# Mutations in an antibody Fv modelled against a DUF960 protein

The target was a DUF960 domain-containing protein from Eubacteriales, possibly a single domain of the full protein.

Target sequence: MFDKERYITRGIMEQINPLIYLILWEMLDEKDVEEKDYLQVFDLKISEEEEGLQEIIHTQEKYNNSMKFYTNFGVNAKVYVIDTGESETMFLEGEL

Starting Fv, with each chain numbered sequentially: VH: EVQLQQSGPELVKPGASVKISCKASGYTRTKQYINWVKQSHGKNLEWIGLIDMDDGDTRYNQKFKGKATLTVDKSSRTAYMELLSLTSEDSAVYYCARSRTPSSYFDVWGAGTTVTVSS VL: DIQMTQTTSSLSASLGDRVTISCRASQDIIYYLHWYQQKPDGTVNLLIFYAALLPSGVPSRFSGSGSGTDYSLTISNLEQEDIATYFCQQSYSLPPTFGGGTKLEIK

This is the structural model for those sequences.
């Protein structure tokens, strides 16, 4: 499904550390469902309970997964990846 | 959480073959690939190949083509590696390790299986 | 194949020390660099993924840094349980390849 050319918007490049958006691409590729869904949702939350803990919740229809890791460059954001036919584009909520 | 349980140590003669196992337990909604890693002389780590636990698709390090054959029994969630035409250079500890994509980090490791080839 | 080099094969340090272990790739691997800890009993655990990300459950005294071809693992406040061999691994291209390992001993 997501084996096309991949792009990130200026908003992603400016607001999301590269290590974090590489993880978002990884979470997309580790997804184990046989559903066509052109929209992927990533909810990025810095834990209020543990210093440095980044949480990421990845959802699409009938799929939910999460990942946590410690980092010094965490961010609160909602990030989307959309399949536009010939490409996959990662963007922030409100950009498109 | 996923755990990997490997079969016990093997002592085999040169020229023989051996088949070792790696059973995955625990729940996951992500893809699972079992990778095999050879550790020679307690030090050097070499990737042998991987197998998709769902469809049995494999990828091999070119160095180990013809030496190793990877298979899976999906119903028992067990991956197997068969080593053929054993020589003393095949004596090593063999690890299985889980990755969630074909080219990724290994987040869960088995305990290792020692294979000793002795004449 | 991408060659991974850990030039220090053995390192001795005292409890409480800060220790840095280096890893160099033969080409740019763009943060596709991971660190593993192998205990003396052979147990292997993921320590750092993507150069600097720390899995849940790994002590905060471990940290990773680097980019391009040069990467480092740092252990602050060294503890007895940190006696192990540390390996780096690239996942930028197949086959994934490992450094030769750095054995850490407490003197």
């Amino acid at each position: 499904m997501f084996d096309k050319e991949r792009y990130i918007t200026r908003g992603i490049m400016e607001q999301i550390n590269p290590l974090i958006y590489l993880i978002l691409w990884e979470m997309l590729d580790e997804k184990d469902v046989e559903e066509k869904d052109y929209l992927q949702v990533f909810d990025l939350k810095i834990s209020e309970e543990e210093e440095g803990l980044q949480e990421i919740i990845h959802t699409q229809e009938k799929y939910n997964n999460s990942m946590k890791f410690y980092t010094n460059f965490g961010v609160n954001a909602k990030v989307y990846v959309i399949d536009t036919g010939e490409s996959e584009t990662m963007f922030l909520e409100g950009e498109l | 959480e996923v755990q990997l349980q490997q079969s016990g140590p093997e002592l085999v003669k040169p020229g023989a073959s051996v088949k070792i196992s790696c059973k995955a337990s625990g729940y996951t909604r992500t893809k699972q690939y079992i990778n095999w890693v050879k550790q020679s002389h307690g030090k050097n780590l070499e990737w042998i190949g991987l197998i998709d636990m769902d469809d049995g698709d494999t990828r091999y390090n070119q160095k180990f083509k013809g030496k190793a054959t990877l298979t899976v029994d999906k119903s028992s969630r067990t991956a197997y590696m068969e080593l053929l035409s054993l020589t003393s250079e095949d004596s090593a500890v063999y690890y299985c390790a889980r990755s969630r994509t074909p080219s990724s980090y290994f987040d869960v490791w088995g305990a290792g299986t020692t294979v000793t080839v002795s004449s | 194949d991408i060659q991974m080099t850990q030039t220090t094969s053995s390192l001795s340090a005292s409890l409480g020390d800060r220790v840095t272990i280096s890893c160099r790739a033969s080409q740019d691997i763009i943060y596709y660099l991971h660190w593993y800890q192998q205990k003396p009993d052979g147990t292997v655990n993921l320590l750092i993924f993507y150069a600097a990300l720390l899995p849940s459950g790994v002590p905060s005294r471990f940290s990773g840094s680097g980019s391009g071809t040069d990467y480092s693992l740092t252990i602050s406040n060294l503890e007895q349980e940190d006696i192990a061999t540390y390996f780096c691994q690239q996942s930028y291209s197949l086959p994934p390849t490992f450094g030769g390992g750095t054995k850490l001993e407490i003197k």

All structures and binding outcomes below came from computational prediction, and none was measured experimentally.

## Round 1

Mutation of L to P at light-chain position 54, in CDR-L2, was computed to be strongly unfavorable. L54 had rested against Y70 on a target strand, and the two residues had shared a backbone hydrogen bond. The mutant could not be placed reliably on the target. Proline lacks an amide hydrogen and restricts the backbone, so it may have been incompatible with this pairing.

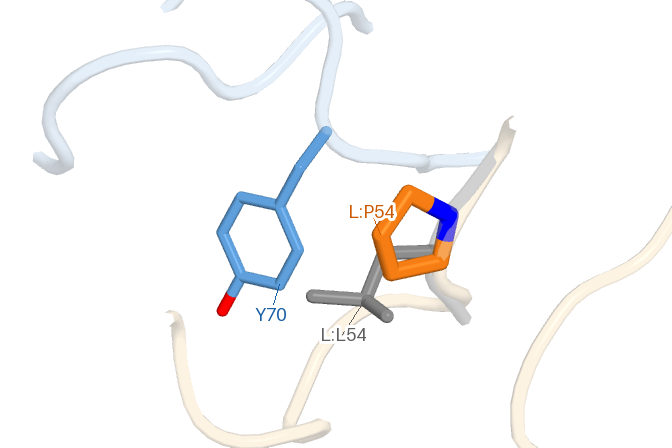
Light-chain L to P at position 54 near target Y70, with the old side chain in gray, the new one in orange and target residues in blue. Throughout, dashed lines are the polar contacts of just the one model drawn; the discussion ignores those that don't recur across predictions.

## Round 2

T to V at heavy-chain position 30 and Y to R at light-chain position 31 together ranked far lower than the parent sequence. Heavy-chain T30 had touched target E30, and light-chain Y31 had covered target L19 and L22. No dependable binding geometry emerged for the mutant. A charged arginine would plausibly suit those leucines poorly, but the effects of the two mutations could not be separated.

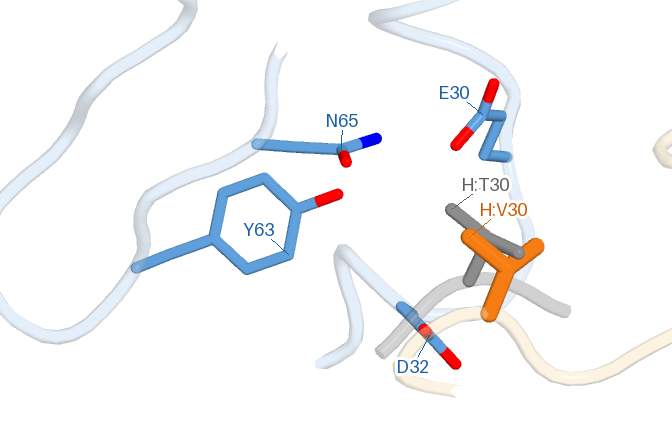
Heavy-chain T to V at position 30, shown with target E30, D32, Y63 and N65.

## Round 3

With T to K at heavy-chain position 101, in CDR-H3, computed binding went down. T101 had hydrogen-bonded to target E26 and lain against E26, D29 and E30 on an acidic helix. Lysine formed salt bridges with target E26 and D29, but heavy-chain S104 lost its hydrogen bond to E26, and light-chain Y31 lost contact with target L22. The larger side chain may have disturbed the surrounding fit despite its complementary charge.

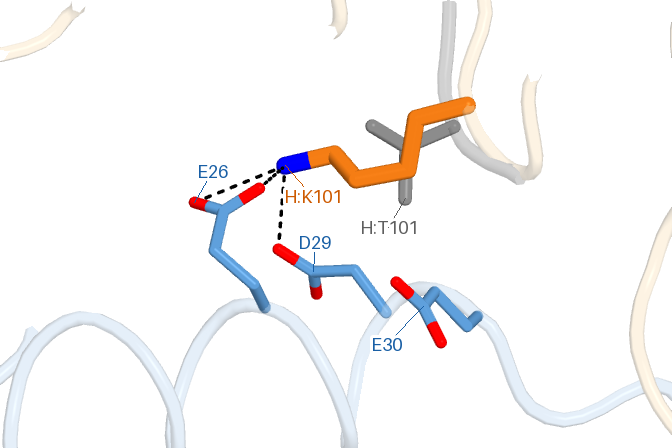
Heavy-chain T to K at position 101 beside target E26, D29 and E30.

## Round 4

The variant with F to W at light-chain framework position 49 came out behind in the prediction. Phenylalanine had contacted target I23 and F69, whereas tryptophan kept F69 but exchanged I23 for M67. Elsewhere, heavy-chain R29 gained a salt bridge to target D32 and contact with N65, and heavy-chain Y33 reached target K31. These gains did not compensate, suggesting that the smaller ring fitted better between helix and strand.

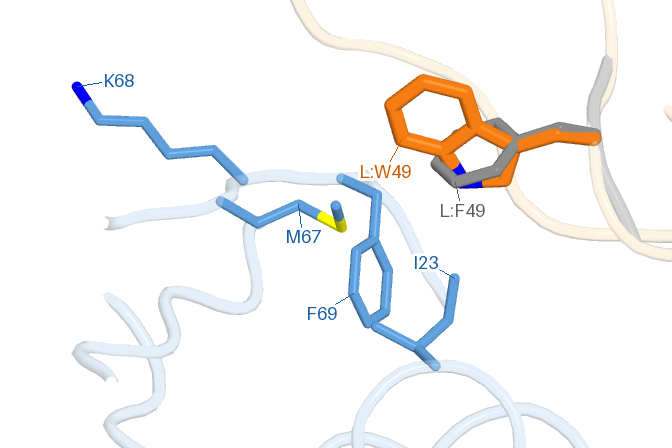
Light-chain F to W at position 49 among target I23, M67, K68 and F69.

## Round 5

Y to I at light-chain position 50, in CDR-L2, was superior by the score, and this variant became the parent sequence. Tyrosine had touched target I23 and hydrogen-bonded to E26. Isoleucine gave up that bond but lay against target L19, L22 and I23, so an aliphatic side chain appeared to suit this hydrophobic helix face. Heavy-chain Y33 also gained contact with target K31, and heavy-chain R100 formed a backbone hydrogen bond with the same residue.

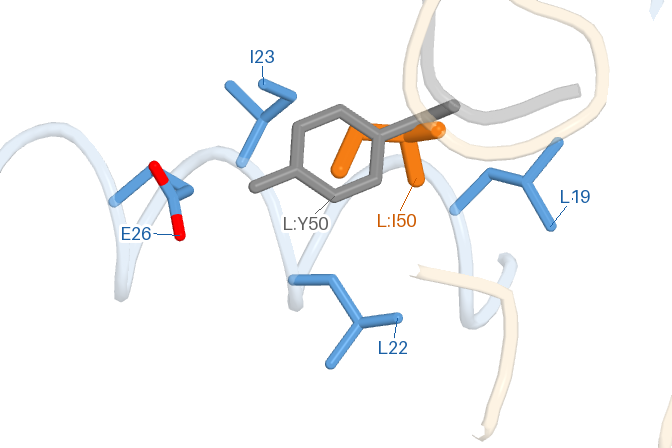
Light-chain Y to I at position 50, shown with target L19, L22, I23 and E26.

## Round 6

Changing L to P at light-chain position 53 sent computed binding sharply down. This CDR-L2 leucine had joined target L19 and I23 on the helix with F69 on the strand. With proline, the position of the Fv on the target was uncertain. The short ring probably could not reproduce the reach of leucine and may also have distorted the loop.

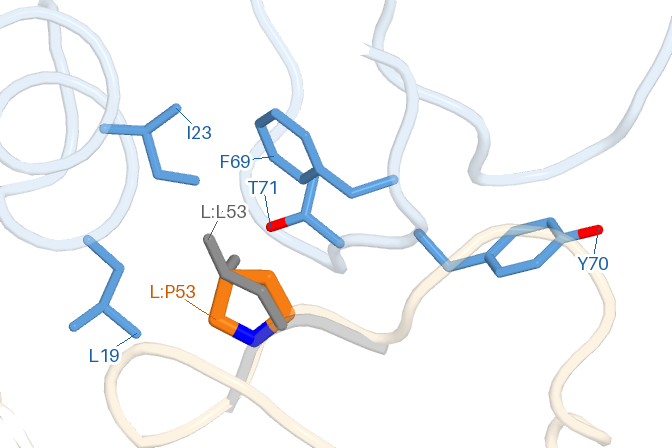
Light-chain L to P at position 53 near target L19, I23, F69, Y70 and T71.

## Round 7

The mutation Y to L at light-chain position 31, in CDR-L1, ranked lower than the parent sequence. Both side chains contacted target P18, L19 and L22, and light-chain A52 gained contact with L19 in the mutant. The contacts therefore did not explain the decline, although a broad aromatic ring may cover this surface more fully.

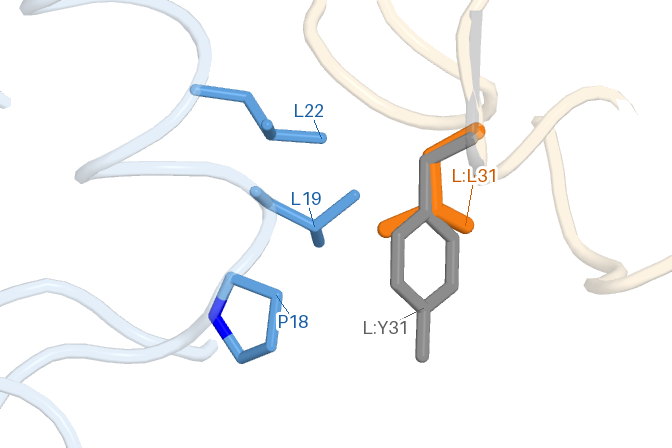
Light-chain Y to L at position 31 beside target P18, L19 and L22.

## Round 8

D to E at heavy-chain position 54, in CDR-H2, was essentially neutral by the score and was not retained. Aspartate had made no persistent target contact in the parent sequence. The longer glutamate approached target E34, which carries the same charge, without any evident net cost.

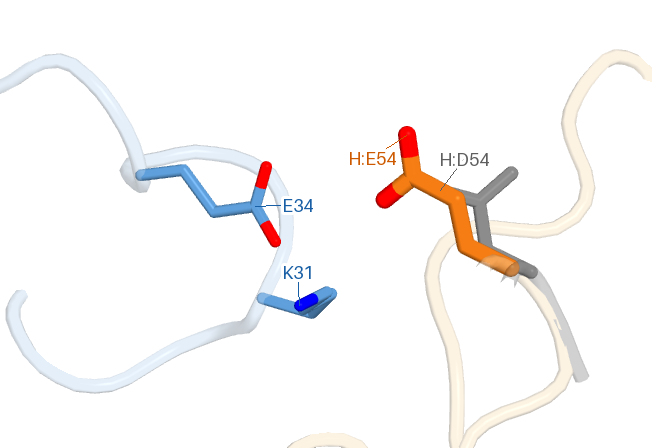
Heavy-chain D to E at position 54, shown with target K31 and E34.

## Round 9

T to K at heavy-chain position 30, in CDR-H1, came out ahead in the prediction and was carried forward in the parent sequence. Neither the outgoing threonine nor the lysine held a stable target contact, and heavy-chain K31 lost its contact with target D32. Direct interactions thus offered no explanation. Longer-range attraction to the acidic target surface was one possibility.

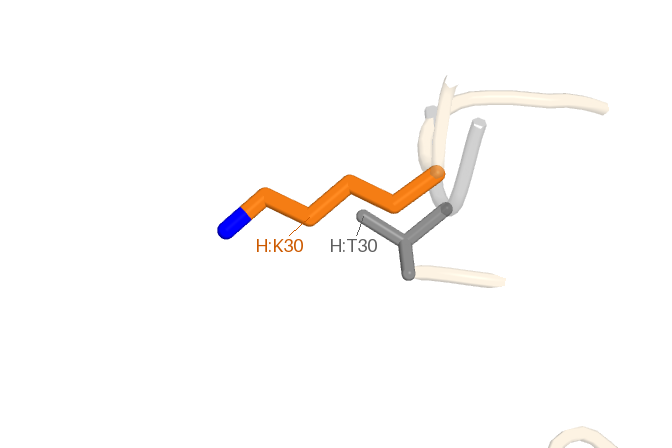
Heavy-chain T to K at position 30, with no target residue close enough to be drawn.

## Round 10

The variant carrying D to S at heavy-chain position 107 was greatly inferior by the score. Neither residue engaged the target consistently, and the only contact change was a new backbone-mediated hydrogen bond between heavy-chain K31 and target D32. This did not account for the loss. An aspartate at the base of CDR-H3 often supports the loop conformation, and D107 may have done so here.

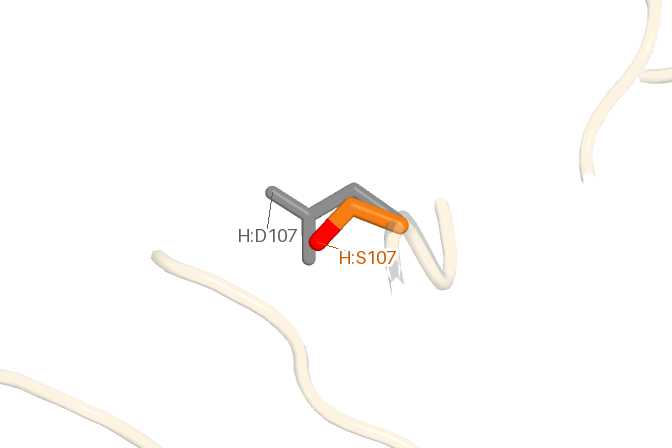
Heavy-chain D to S at position 107, with no target residue near enough to appear.

## Round 11

L to I at light-chain position 53 was computed to be highly unfavorable. Isoleucine retained the contacts of leucine with target L19, I23, F69 and F73, while heavy-chain K31 gained contact with target D32 and light-chain S56 with target Y70. Nothing in these contacts explained so large a decline. Together with round 6, the result suggested a need for the particular shape of leucine, which branches farther from the backbone than isoleucine.

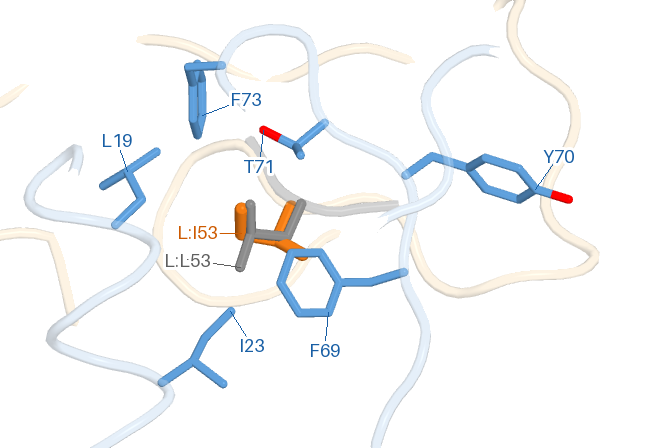
Light-chain L to I at position 53 among target L19, I23, F69 and F73.

## Round 12

Computed binding went down after mutation of D to E at heavy-chain position 52, in CDR-H2. Aspartate had formed a salt bridge with target K31, whereas glutamate found no lasting partner. Heavy-chain K30 gained hydrogen bonds with target D32 and N65, but these did not offset the change. The extra methylene probably misplaced the carboxylate even though the charge was conserved.

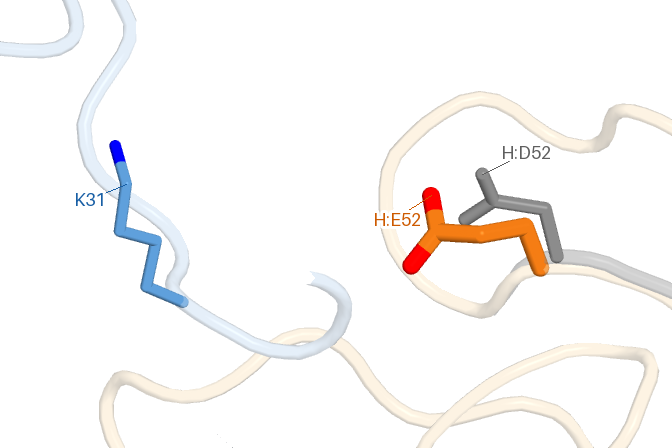
Heavy-chain D to E at position 52 near target K31.

## Round 13

Y to R at heavy-chain position 27, in CDR-H1, was inferior to the parent sequence by the score. Neither side chain maintained contact with the target, so the interface gave no clear reason. The tyrosine may have helped to shape the loop. Added positive charge in CDR-H1 was evidently not sufficient by itself.

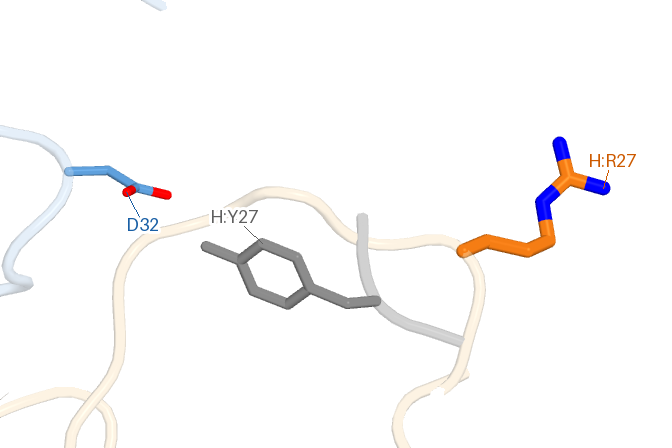
Heavy-chain Y to R at position 27, shown with target D32.

## Round 14

The mutant with T to I at heavy-chain position 101 ranked lower. Threonine had hydrogen-bonded to target E26 and touched D29 and E30. Isoleucine lay against the same acidic residues but had no hydroxyl to offer them. Since lysine had also fared worse, this position seemed to prefer a small polar side chain.

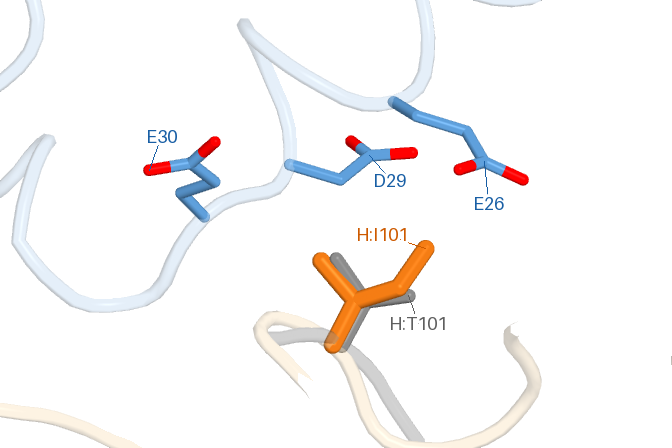
Heavy-chain T to I at position 101 beside target E26, D29 and E30.

## Round 15

The combination of R to T at heavy-chain position 100 and L to R at light-chain position 54 was computed to be unfavorable. Heavy-chain R100 had made a salt bridge with target E30 and a backbone hydrogen bond with target K31. Threonine lost both, although it still touched E30 and hydrogen-bonded to it. Light-chain R54 preserved the backbone pairing and contact with target Y70, and heavy-chain K31 gained contact with target D32. The loss of R100 was the likelier cause, but it was not tested alone.

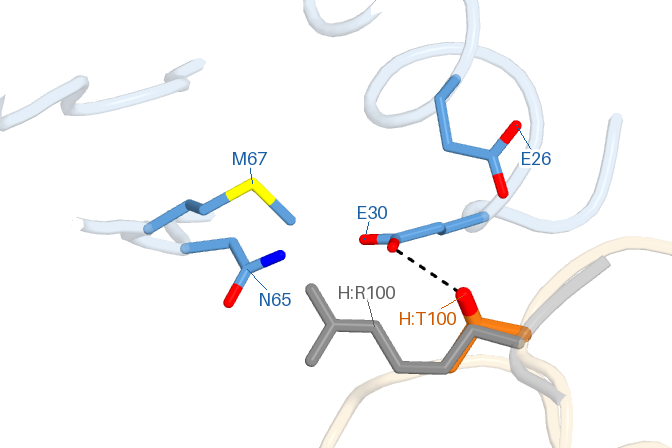
Heavy-chain R to T at position 100, shown with target E26, E30, N65 and M67.

## Round 16

D to S at heavy-chain position 52, paired with L to I at light-chain position 53, came out far behind in the prediction. No reliable complex was obtained in which to follow the former salt bridge from heavy-chain D52 to target K31, or the hydrophobic contacts of light-chain L53. The light-chain mutation had been very unfavorable alone in round 11, so the contribution of serine remained unknown.

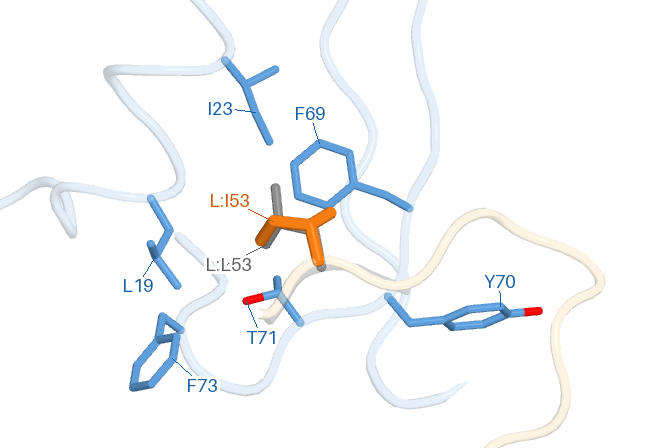
Light-chain L to I at position 53 near target L19, I23, F69 and F73.

## Round 17

With R to D at heavy-chain position 29 and L to K at light-chain position 54, computed binding went down. Heavy-chain R29 had formed a salt bridge with target D32 and a hydrogen bond with N65, whereas aspartate only grazed D32. Light-chain K54 kept the backbone bond and contact with target Y70. Heavy-chain K30 took up a hydrogen bond to target N65, and light-chain L53 lost contact with target F73. Charge reversal beside an acidic residue was a plausible cause, although neither mutation was isolated.

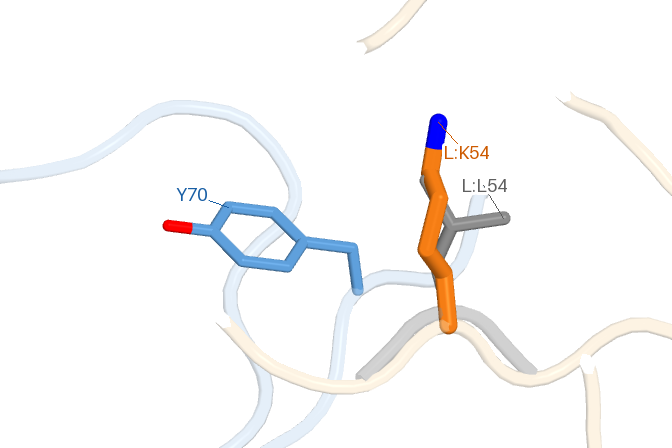
Light-chain L to K at position 54 beside target Y70.

## Round 18

Y to R at heavy-chain position 105, together with L to R at light-chain position 54, ranked higher and gave the new parent sequence. Heavy-chain Y105, in CDR-H3, had only brushed target I23 and M67, whereas arginine formed a salt bridge with target E26. Light-chain R54 again preserved the interactions with target Y70. Heavy-chain T101 and S104 lost their hydrogen bonds to target E26, and heavy-chain D52 lost its salt bridge to target K31. The new ion pair may have outweighed these losses, but the gain could be assigned only to the two mutations jointly.

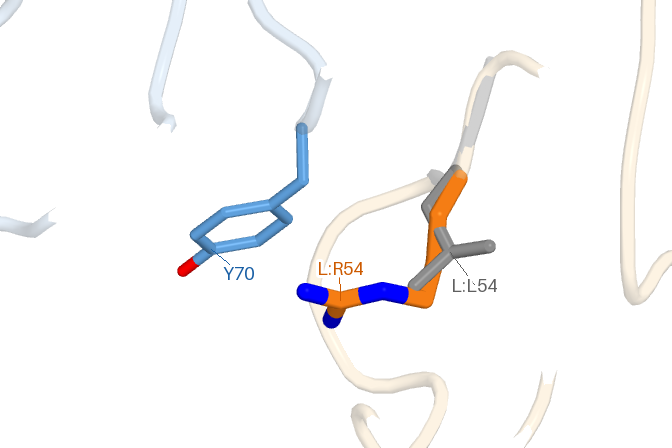
Light-chain L to R at position 54 beside target Y70.

## Final design and target preferences

The best design came from round 18. It ranked far higher than the starting Fv, and its interface was predicted with confidence. It carried T to K at position 30 and Y to R at position 105 of the heavy chain, with Y to I at position 50 and L to R at position 54 of the light chain.

Final sequence: VH: EVQLQQSGPELVKPGASVKISCKASGYTRKKQYINWVKQSHGKNLEWIGLIDMDDGDTRYNQKFKGKATLTVDKSSRTAYMELLSLTSEDSAVYYCARSRTPSSRFDVWGAGTTVTVSS VL: DIQMTQTTSSLSASLGDRVTISCRASQDIIYYLHWYQQKPDGTVNLLIFIAALRPSGVPSRFSGSGSGTDYSLTISNLEQEDIATYFCQQSYSLPPTFGGGTKLEIK

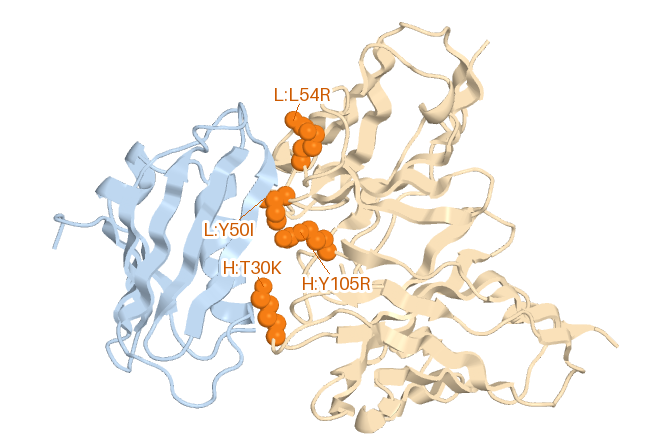
The whole final complex, with the target in pale blue, the Fv in pale orange and the side chains that differ from the start as orange spheres.

The predictions favored hydrophobic side chains of specific shape over target P18, L19, L22, I23 and F69. On the light chain, these were tyrosine at 31, phenylalanine at 49, isoleucine at 50 and leucine at 53, with Y32 also touching target L22. Light-chain position 54 appeared to need a backbone able to pair with target Y70, an interaction that leucine, lysine and arginine all preserved.

Against the acidic stretch from target E26 to D32, the predictions favored well-placed basic residues on the heavy chain. In the final model, R105 paired with target E26, R100 paired with target E30, and K30 and K31 made backbone-mediated hydrogen bonds with target D32. The small, polar heavy-chain T101 was preferred beside target D29 and E30.

The predictions argued against proline at light-chain 53 or 54, isoleucine at light-chain 53, tryptophan at light-chain 49 and leucine at light-chain 31. On the heavy chain, they disfavored larger residues at 101 and glutamate at 52, and they supported keeping Y27 and D107, although neither made steady contact with the target.